Substitutions in a minibinder against arginine decarboxylase

The target was arginine decarboxylase from Enterobacteriaceae, possibly a single domain of the enzyme. The site was a mostly helical surface, with hydrophobic side chains bordered by charged ones and a short stretch of loop.

Target sequence: MIESLIHSGEPLGLEAGSKAELMAVLAHAGMTRSVIVCNGYKDREYIRLALIGEKMGHKVYLVIEKMSEIAIVLDEAERLNVVPRLGVRARLASQGSG

Starting minibinder, 92 residues: EDYAREFVEIIIKESDDPEEAKFIEEIGDEFLNALDEGGDPDEVEKVLEKFKKKAKKKGYHSPAVLLLLQFLTFLLLEAIKKKKKKKKKKKQ

Predicted complex (target, then binder):
Amino acid sequence: MIESLIHSGEPLGLEAGSKAELMAVLAHAGMTRSVIVCNGYKDREYIRLALIGEKMGHKVYLVIEKMSEIAIVLDEAERLNVVPRLGVRARLASQGSG
Amino acid sequence: EDYAREFVEIIIKESDDPEEAKFIEEIGDEFLNALDEGGDPDEVEKVLEKFKKKAKKKGYHSPAVLLLLQFLTFLLLEAIKKKKKKKKKKKQ
């Protein structure tokens, strides 16, 4: 398997740290199939926006900050009939910086 | 299935311009009313074309307006899928 694509300098994806940033990221991505990573504390509206992005064809990863977010993600994903993509902060913890 | 109205409200809240927010609300209402009236793709498409024309005329290029356009296009595609399903069922 060849993994040289990462070393060619292509973008890893788009990142959002807030609901407003996610809106801007989705608008810029347009109808392309982009990888989007959602960080930060997430209320229901942020999660809803992310999952609509998934429904529209993007690959939207929700980085879980609290257990309460999981229940909201599952509820919204069912309403939207999408399979949510969940992530964890293992990489951020390895950085050691606050 | 009233999820679309909730999403339009999120877009309205994130708009910094009151006139833009009113524009988004008006187009959202027209689009969703057309969708509620049976989701006929021809009627839904007419609202989308009106939205595109008005946005160009007013020069709206904000992330909120762009995202609304993408969402309305998505809903149009869903309405087209519904119509194709009904045609197959009627054919049998």

All structures and outcomes here were computed, and binding was never measured.

The starting binder used its first and fourth helices. On the first, Tyr3 lay against target Ile52 and Leu80, Phe7 against Leu49 and Ile52, Ile10 against Glu45, and Ile11 and Glu14 against Met23. Binder Glu6 formed salt bridges with target Arg48 and Arg79, and Lys13 paired with Glu45. On the fourth helix, Leu67 met target Met23 and Leu26, Phe71 met Ile52, and Phe74 met Lys55 and Met56. Binder Gln70 hydrogen-bonded to the backbone of target Ala27 and rested on Gly30 and Met31. Each variant was built from, and compared with, the best design so far, called the working design.

Y3H with E6D ranked far worse than the starting design. Binder Tyr3 had covered target Ile52 and Leu80, while Glu6 reached Arg48 and Arg79. Histidine offers less hydrophobic surface and aspartate has a shorter reach, but the variant could not be placed reliably on the target, so neither explanation could be checked.

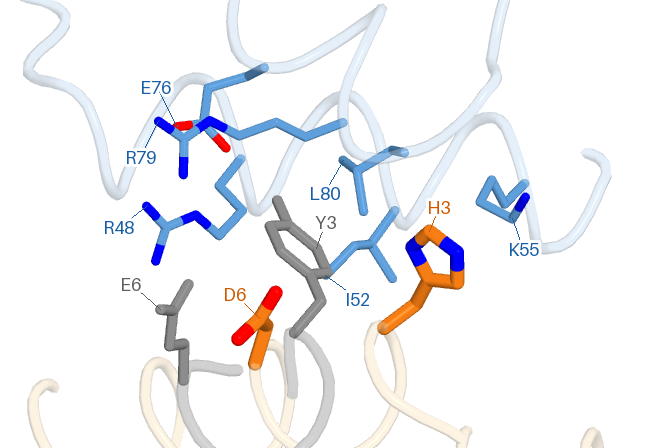
Y3H and E6D near target Arg48, Ile52, Arg79 and Leu80, with old side chains in gray, new ones in orange and target residues in blue. These views use one predicted model apiece and draw its polar contacts as dashes; the text follows the consensus of the predictions, so the two can differ.

E14T, L67I and F74L together gave a much poorer predicted binder. The original residues had touched target Met23, Leu26, Lys55 and Met56, and no dependable arrangement emerged for their replacements. Adding beta-branched residues to helices and removing an aromatic ring were both plausible costs.

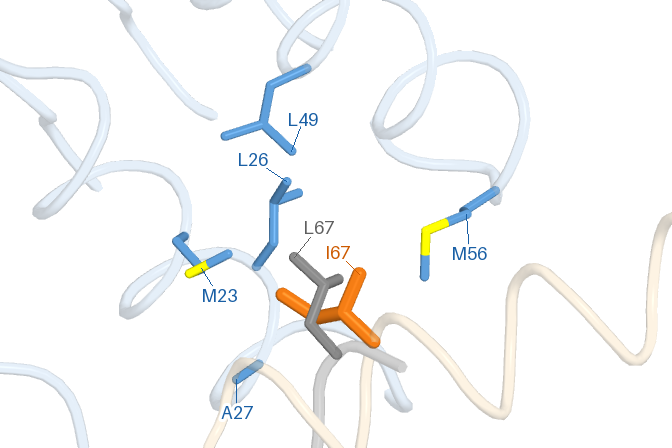
L67I beside target Met23, Leu26 and Ala27.

The combination of Y3W, I11Q and Q70E was predicted to be severely damaging, and left the binding geometry uncertain. It enlarged the ring by target Ile52 and put a polar group by Met23. Glutamate also lacks the amide hydrogens that let binder Gln70 donate to the target backbone at Ala27. Any of these changes might have contributed.

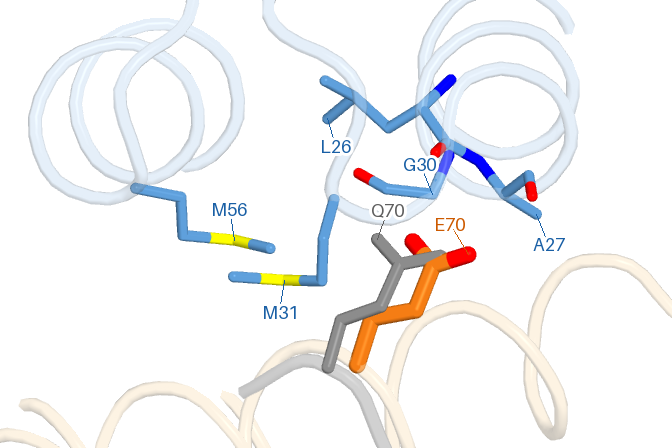
Q70E among target Leu26, Ala27, Gly30 and Met31.

With E9D, I10M and A64P, the modelled interaction got stronger. Where binder Ile10 had touched only target Glu45, the longer, flexible methionine also reached Arg48 and Leu49. Position 9 made no lasting contact before or after, and position 64 still only grazed target Met23. Binder Glu14 gained a salt bridge with target Lys19, while Glu6 lost its packing against Arg48 and Ile11 its contact with Met23. Met10 seemed the likeliest contributor, though it was not tested alone. All three substitutions entered the working design.

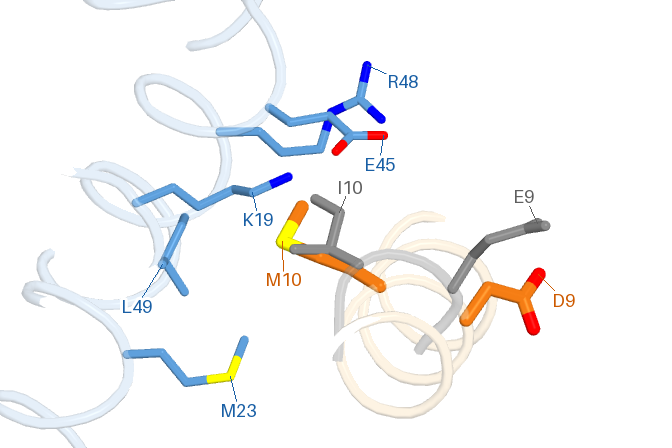
I10M and E9D with target Lys19, Glu45, Arg48 and Leu49.

A variant carrying F7K, E14Q and F74Y ranked far below this new working design. Its contacts could not be assigned with confidence. Lysine brought a charge to where binder Phe7 had covered hydrophobic target Leu49 and Ile52, and glutamine removed the charge that had paired with Lys19. The hydroxyl added near target Lys55 and Met56 was chemically a milder change.

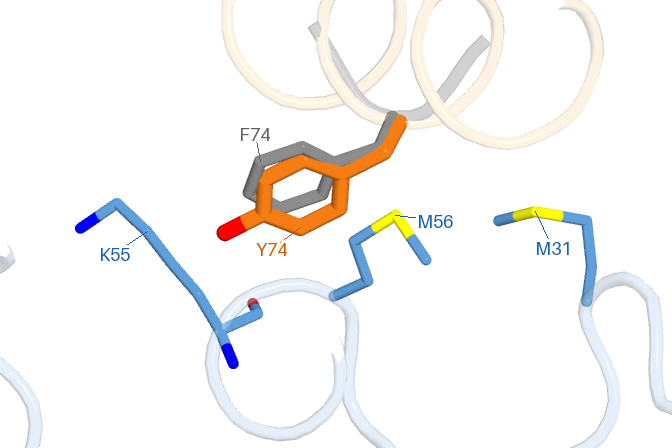
F74Y near target Met31, Lys55 and Met56, with the variant laid onto the earlier design's pose.

P64S and L66A were predicted to be harmful. Serine lost the faint contact of binder Pro64 with target Met23, and alanine scarcely reached Ala27, against which Leu66 had sat. Binder Gln70 also stopped packing against Ala27. A target residue as small as alanine probably needed a larger partner to close the gap.

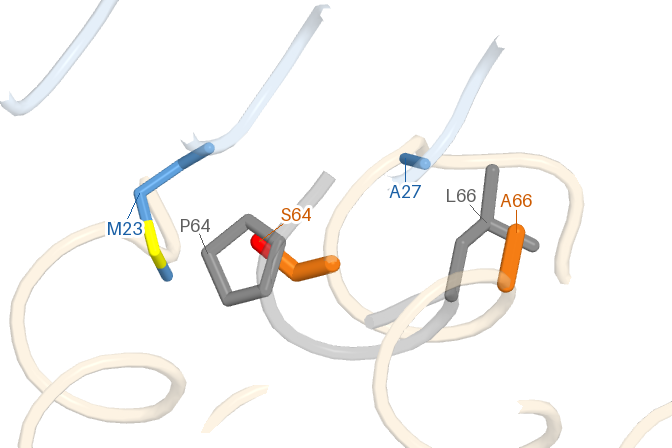
L66A and P64S opposite target Met23 and Ala27.

The modelled interaction weakened with E6D, Q70V and F74M. Binder Asp6 lost the salt bridges to target Arg48 and Arg79. Gln70 had been hydrogen-bonding to the target backbone at Leu26 and Ala27, which a valine side chain cannot do, and Val70 touched only Gly30. Met74 kept target Met56 but exchanged Lys55 for Met31. Although binder Phe7 gained Met56, Phe71 came away from Ile52 and Met56, and Leu66 from Ala27, suggesting a looser fit along the fourth helix.

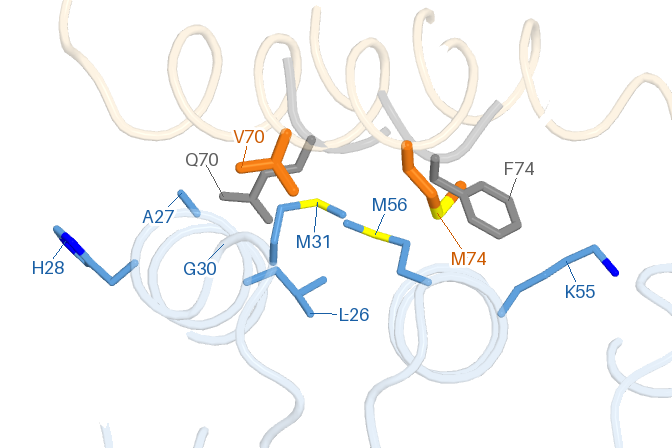
Q70V and F74M with target Leu26, Ala27, Gly30, Met31, Lys55 and Met56.

P64W, L67K and Q70L ranked far worse, with no trustworthy model of the complex. Binder Leu67 had rested on target Met23 and Pro64 had brushed it, so a charge and a bulky ring may have suited that hydrophobic spot poorly. Leucine at position 70 also removed the amide that had bonded to the target backbone.

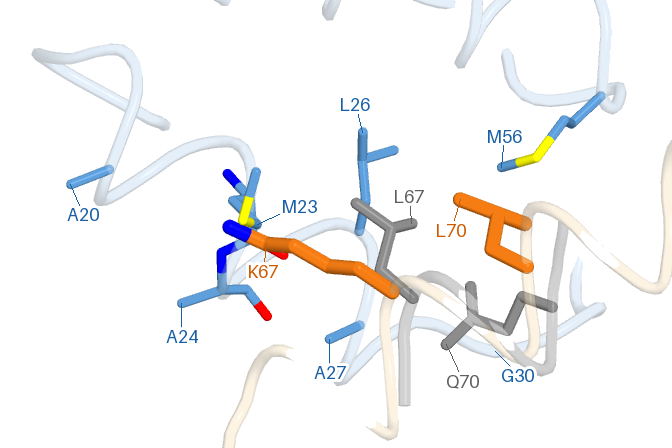
Q70L and L67K near target Met23, Leu26, Ala27 and Gly30, superimposed on the earlier design's pose.

Combining E14R, Q70L and F71Y produced a far poorer predicted binder, whose position on the target was unresolved. Arginine reversed the charge facing target Lys19, leucine gave up hydrogen bonding to Leu26 and Ala27, and tyrosine added a hydroxyl where binder Phe71 had met Ile52 and Met56. Charge repulsion or a buried polar group could have been costly.

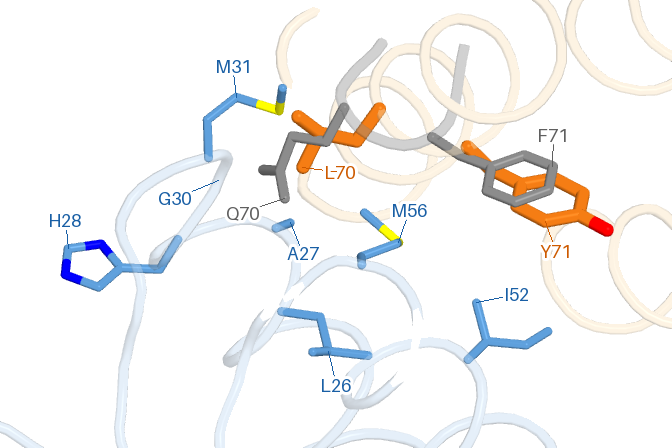
Q70L and F71Y beside target Leu26, Ala27, Ile52 and Met56.

L67Y, T73Y and L77I were predicted to be very harmful. Of the binder residues replaced, only Leu67 had been well engaged, on target Met23; Leu77 skimmed Met31 and Thr73 had no consistent partner. The new rings may have crowded the interface, but the predicted complex was too uncertain to show this.

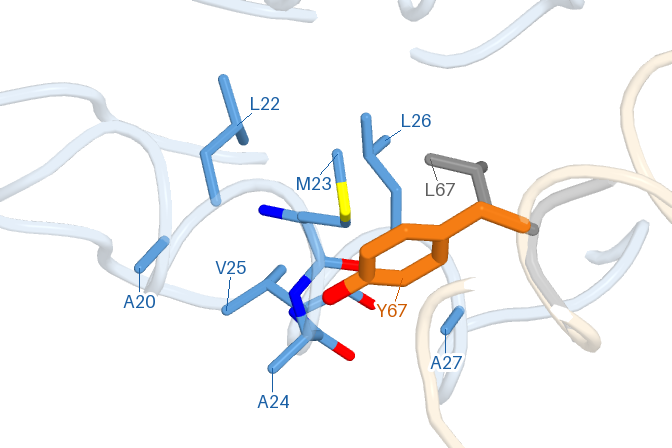
L67Y among target Met23, Ala24, Leu26 and Ala27, overlaid on the earlier design's pose.

The ranking fell steeply with F7I, M10H and Q70W, and no reliable placement was found. Binder Phe7 and Met10 had jointly covered target Leu49, along with Ile52, Glu45 and Arg48. A smaller isoleucine and a more polar histidine probably covered that surface less well, while tryptophan replaced the amide beside target Ala27 with a much larger group.

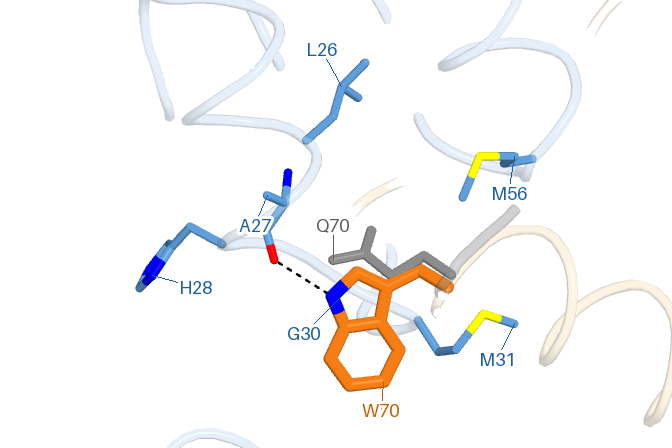
Q70W next to target Ala27, His28, Gly30 and Met31.

E6Q, P63L and F71V made the modelled interaction much weaker. Binder Glu6 had paired with target Arg48 and Arg79, Pro63 had sat on Ala24, and Phe71 had spanned Ile52 and Met56. The new contacts were undetermined, though valine would be expected to leave much of the phenyl ring's space empty.

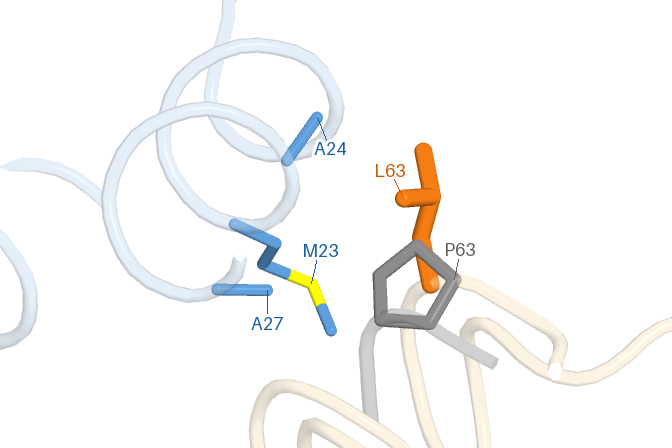
P63L facing target Met23, Ala24 and Ala27.

The pair L66P and L67I ranked worse. Binder Ile67 added target Leu26 and Ala27 to the existing Met23 contact, but Pro66 kept only a glancing touch on Ala27. On the first helix, Glu6 and Met10 both lost target Arg48, and Glu14 packed against Lys19 while nearing the like-charged Glu45. Proline may have disturbed its helix and shifted the binder, offsetting the broader contact at position 67.

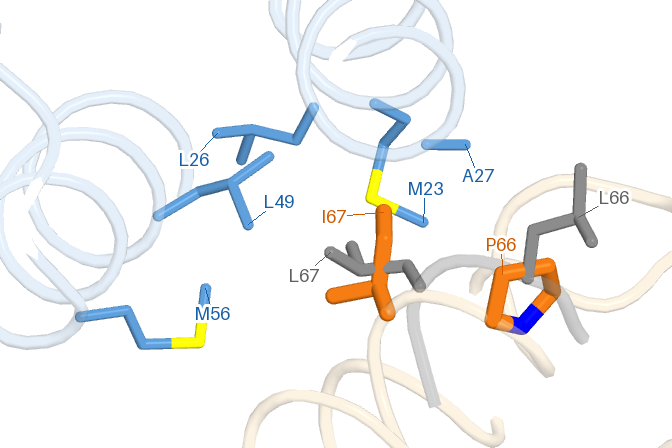
L67I and L66P with target Met23, Leu26 and Ala27.

M10Y with F74I was predicted to be highly damaging, and the model settled on no convincing complex. A rigid ring might not have fitted where binder Met10 lay among target Glu45, Arg48 and Leu49. Equally, isoleucine might have been too short to replace Phe74 against target Lys55 and Met56.

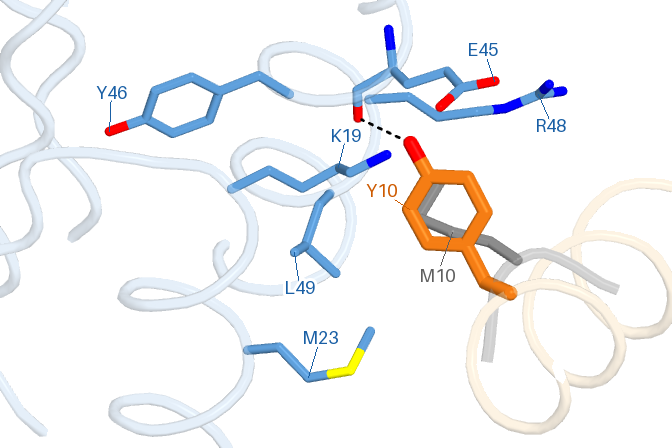
M10Y near target Glu45, Tyr46, Arg48 and Leu49.

E14D, P63M and F74W yielded a poorer predicted binder. Binder Asp14 kept the salt bridge to target Lys19 and the contact with Met23, Trp74 stayed on Lys55 and Met56, and Met63 reached Ala27 as well as Ala24. The only loss was between binder Leu66 and target Ala27, so the contacts explained little of the decline.

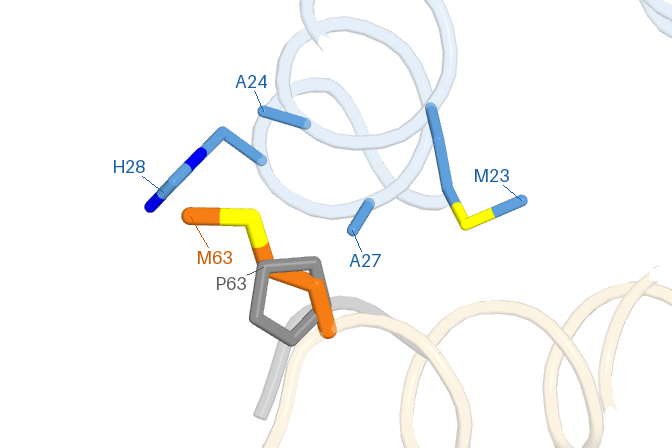
P63M beside target Met23, Ala24, Ala27 and His28.

L66Q, Q70F and F74Y were predicted to be tolerated, ranking about level with the working design, which was retained. Binder Gln66 only brushed target Ala27, and Tyr74 kept Lys55 and Met56. Phe70 lost the backbone hydrogen bonds but still covered target Ala27, Gly30 and Met31. Those bonds therefore seemed dispensable in this combination, perhaps because the ring's packing compensated.

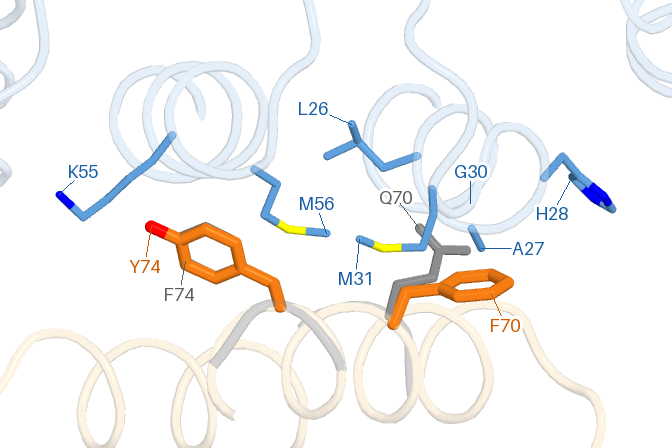
Q70F and F74Y with target Ala27, Gly30, Met31, Lys55 and Met56.

The set E6P, L67I and F71Y ranked far worse and had no well-defined binding mode. Proline removed the charge that had paired with target Arg48 and Arg79, and may have distorted the binder's first helix. The branching beside target Met23 and the hydroxyl beside Ile52 and Met56 had each appeared in earlier unfavorable variants, but never alone.

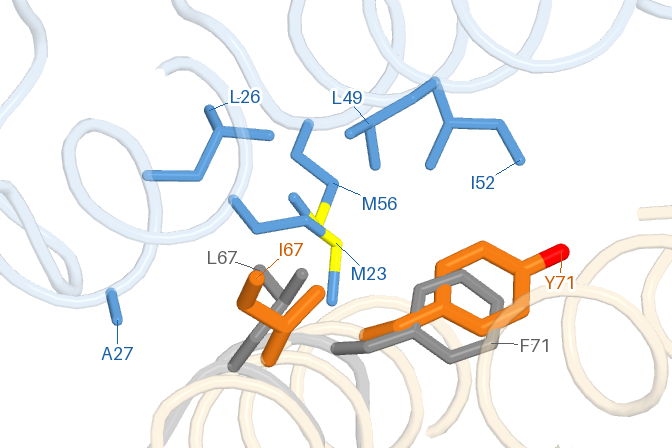
L67I and F71Y near target Met23, Leu26, Ile52 and Met56.

E6D with Q70N was predicted to be advantageous. Binder Asn70 kept the hydrogen bonds to the target backbone at Leu26 and Ala27, while its packing narrowed to Gly30. Asp6 gave up the salt bridges to target Arg48 and Arg79, and binder Glu14 moved near target Glu45. These contacts did not explain the gain, although a shorter amide might make the same bonds with less loss of flexibility. Both substitutions were carried forward. Since E6D was acceptable here, its companions became the likelier causes of the earlier declines.

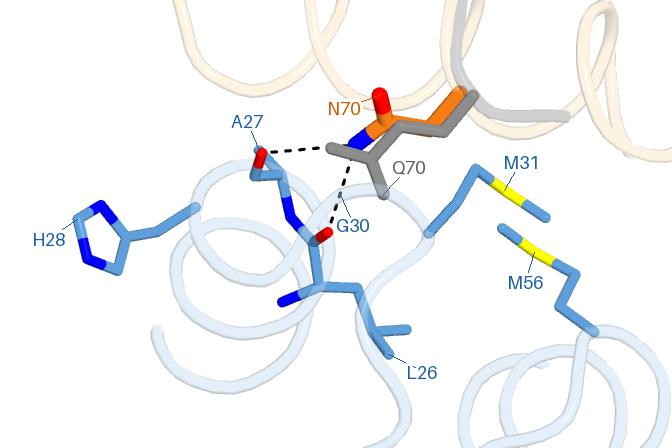
Q70N among target Leu26, Ala27, Gly30 and Met31.

I11L, K57A and K84R gave a better predicted binder than that updated design. Binder Leu11 settled against target Met23, where Ile11 had no longer held a contact, and Tyr3 picked up Ile52 again. Positions 57 and 84 had no persistent target partner before or after. Leucine's shape and its preference for helices offered a reasonable explanation, though the other substitutions could have acted indirectly. All three were kept.

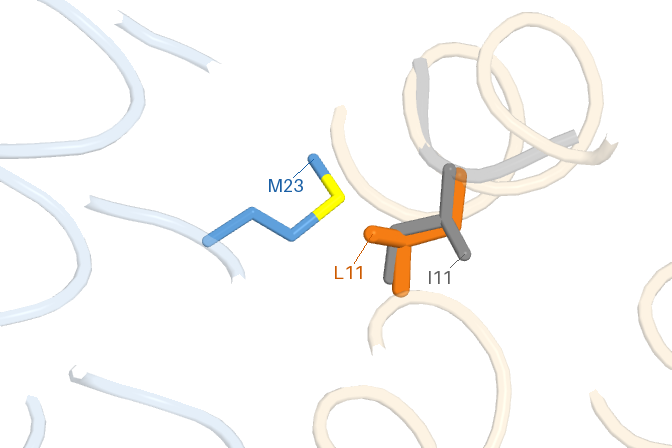
I11L beside target Met23.

This design was the best overall and ranked far better than the start, carrying E6D, E9D, I10M, I11L, K57A, A64P, Q70N and K84R. Its interface was predicted with confidence.

Final sequence: EDYARDFVDMLIKESDDPEEAKFIEEIGDEFLNALDEGGDPDEVEKVLEKFKKKAKAKGYHSPPVLLLLNFLTFLLLEAIKKKRKKKKKKKQ

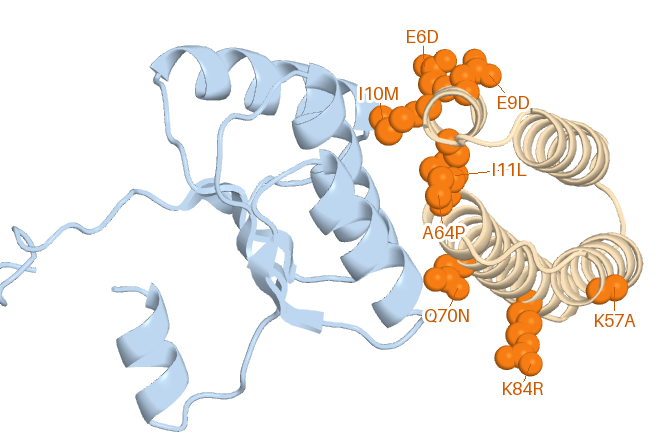
The whole final complex, with the target in pale blue, the binder in pale orange and side chains that differ from the start as orange spheres.

The predictions favored a broad hydrophobic face built from two binder helices. Aromatic residues at binder positions 3, 7, 71 and 74 covered the target around Leu49, Ile52, Lys55 and Met56, with tyrosine tolerated at 74 in one combination. A flexible methionine at 10 reached across target Glu45, Arg48 and Leu49. Leucines at 11, 66 and 67 and prolines at 63 and 64 covered the target helix from Met23 to Ala27. At binder position 70, the preferred design had a short amide bonded to the target backbone, although phenylalanine was also accommodated. Binder Lys13 and Glu14 supplied salt bridges to target Glu45 and Lys19, whereas those from position 6 were expendable.

The predictions disfavored variants that put lysine at hydrophobic positions 7 or 67, replaced the interface phenylalanines with nonaromatic residues, placed rings at 10 or 67, or introduced proline at 6 or 66. Every variant that altered Glu14 or Leu67 also ranked lower. Because substitutions always came in groups, these preferences were better supported as an overall pattern than as rules for single residues.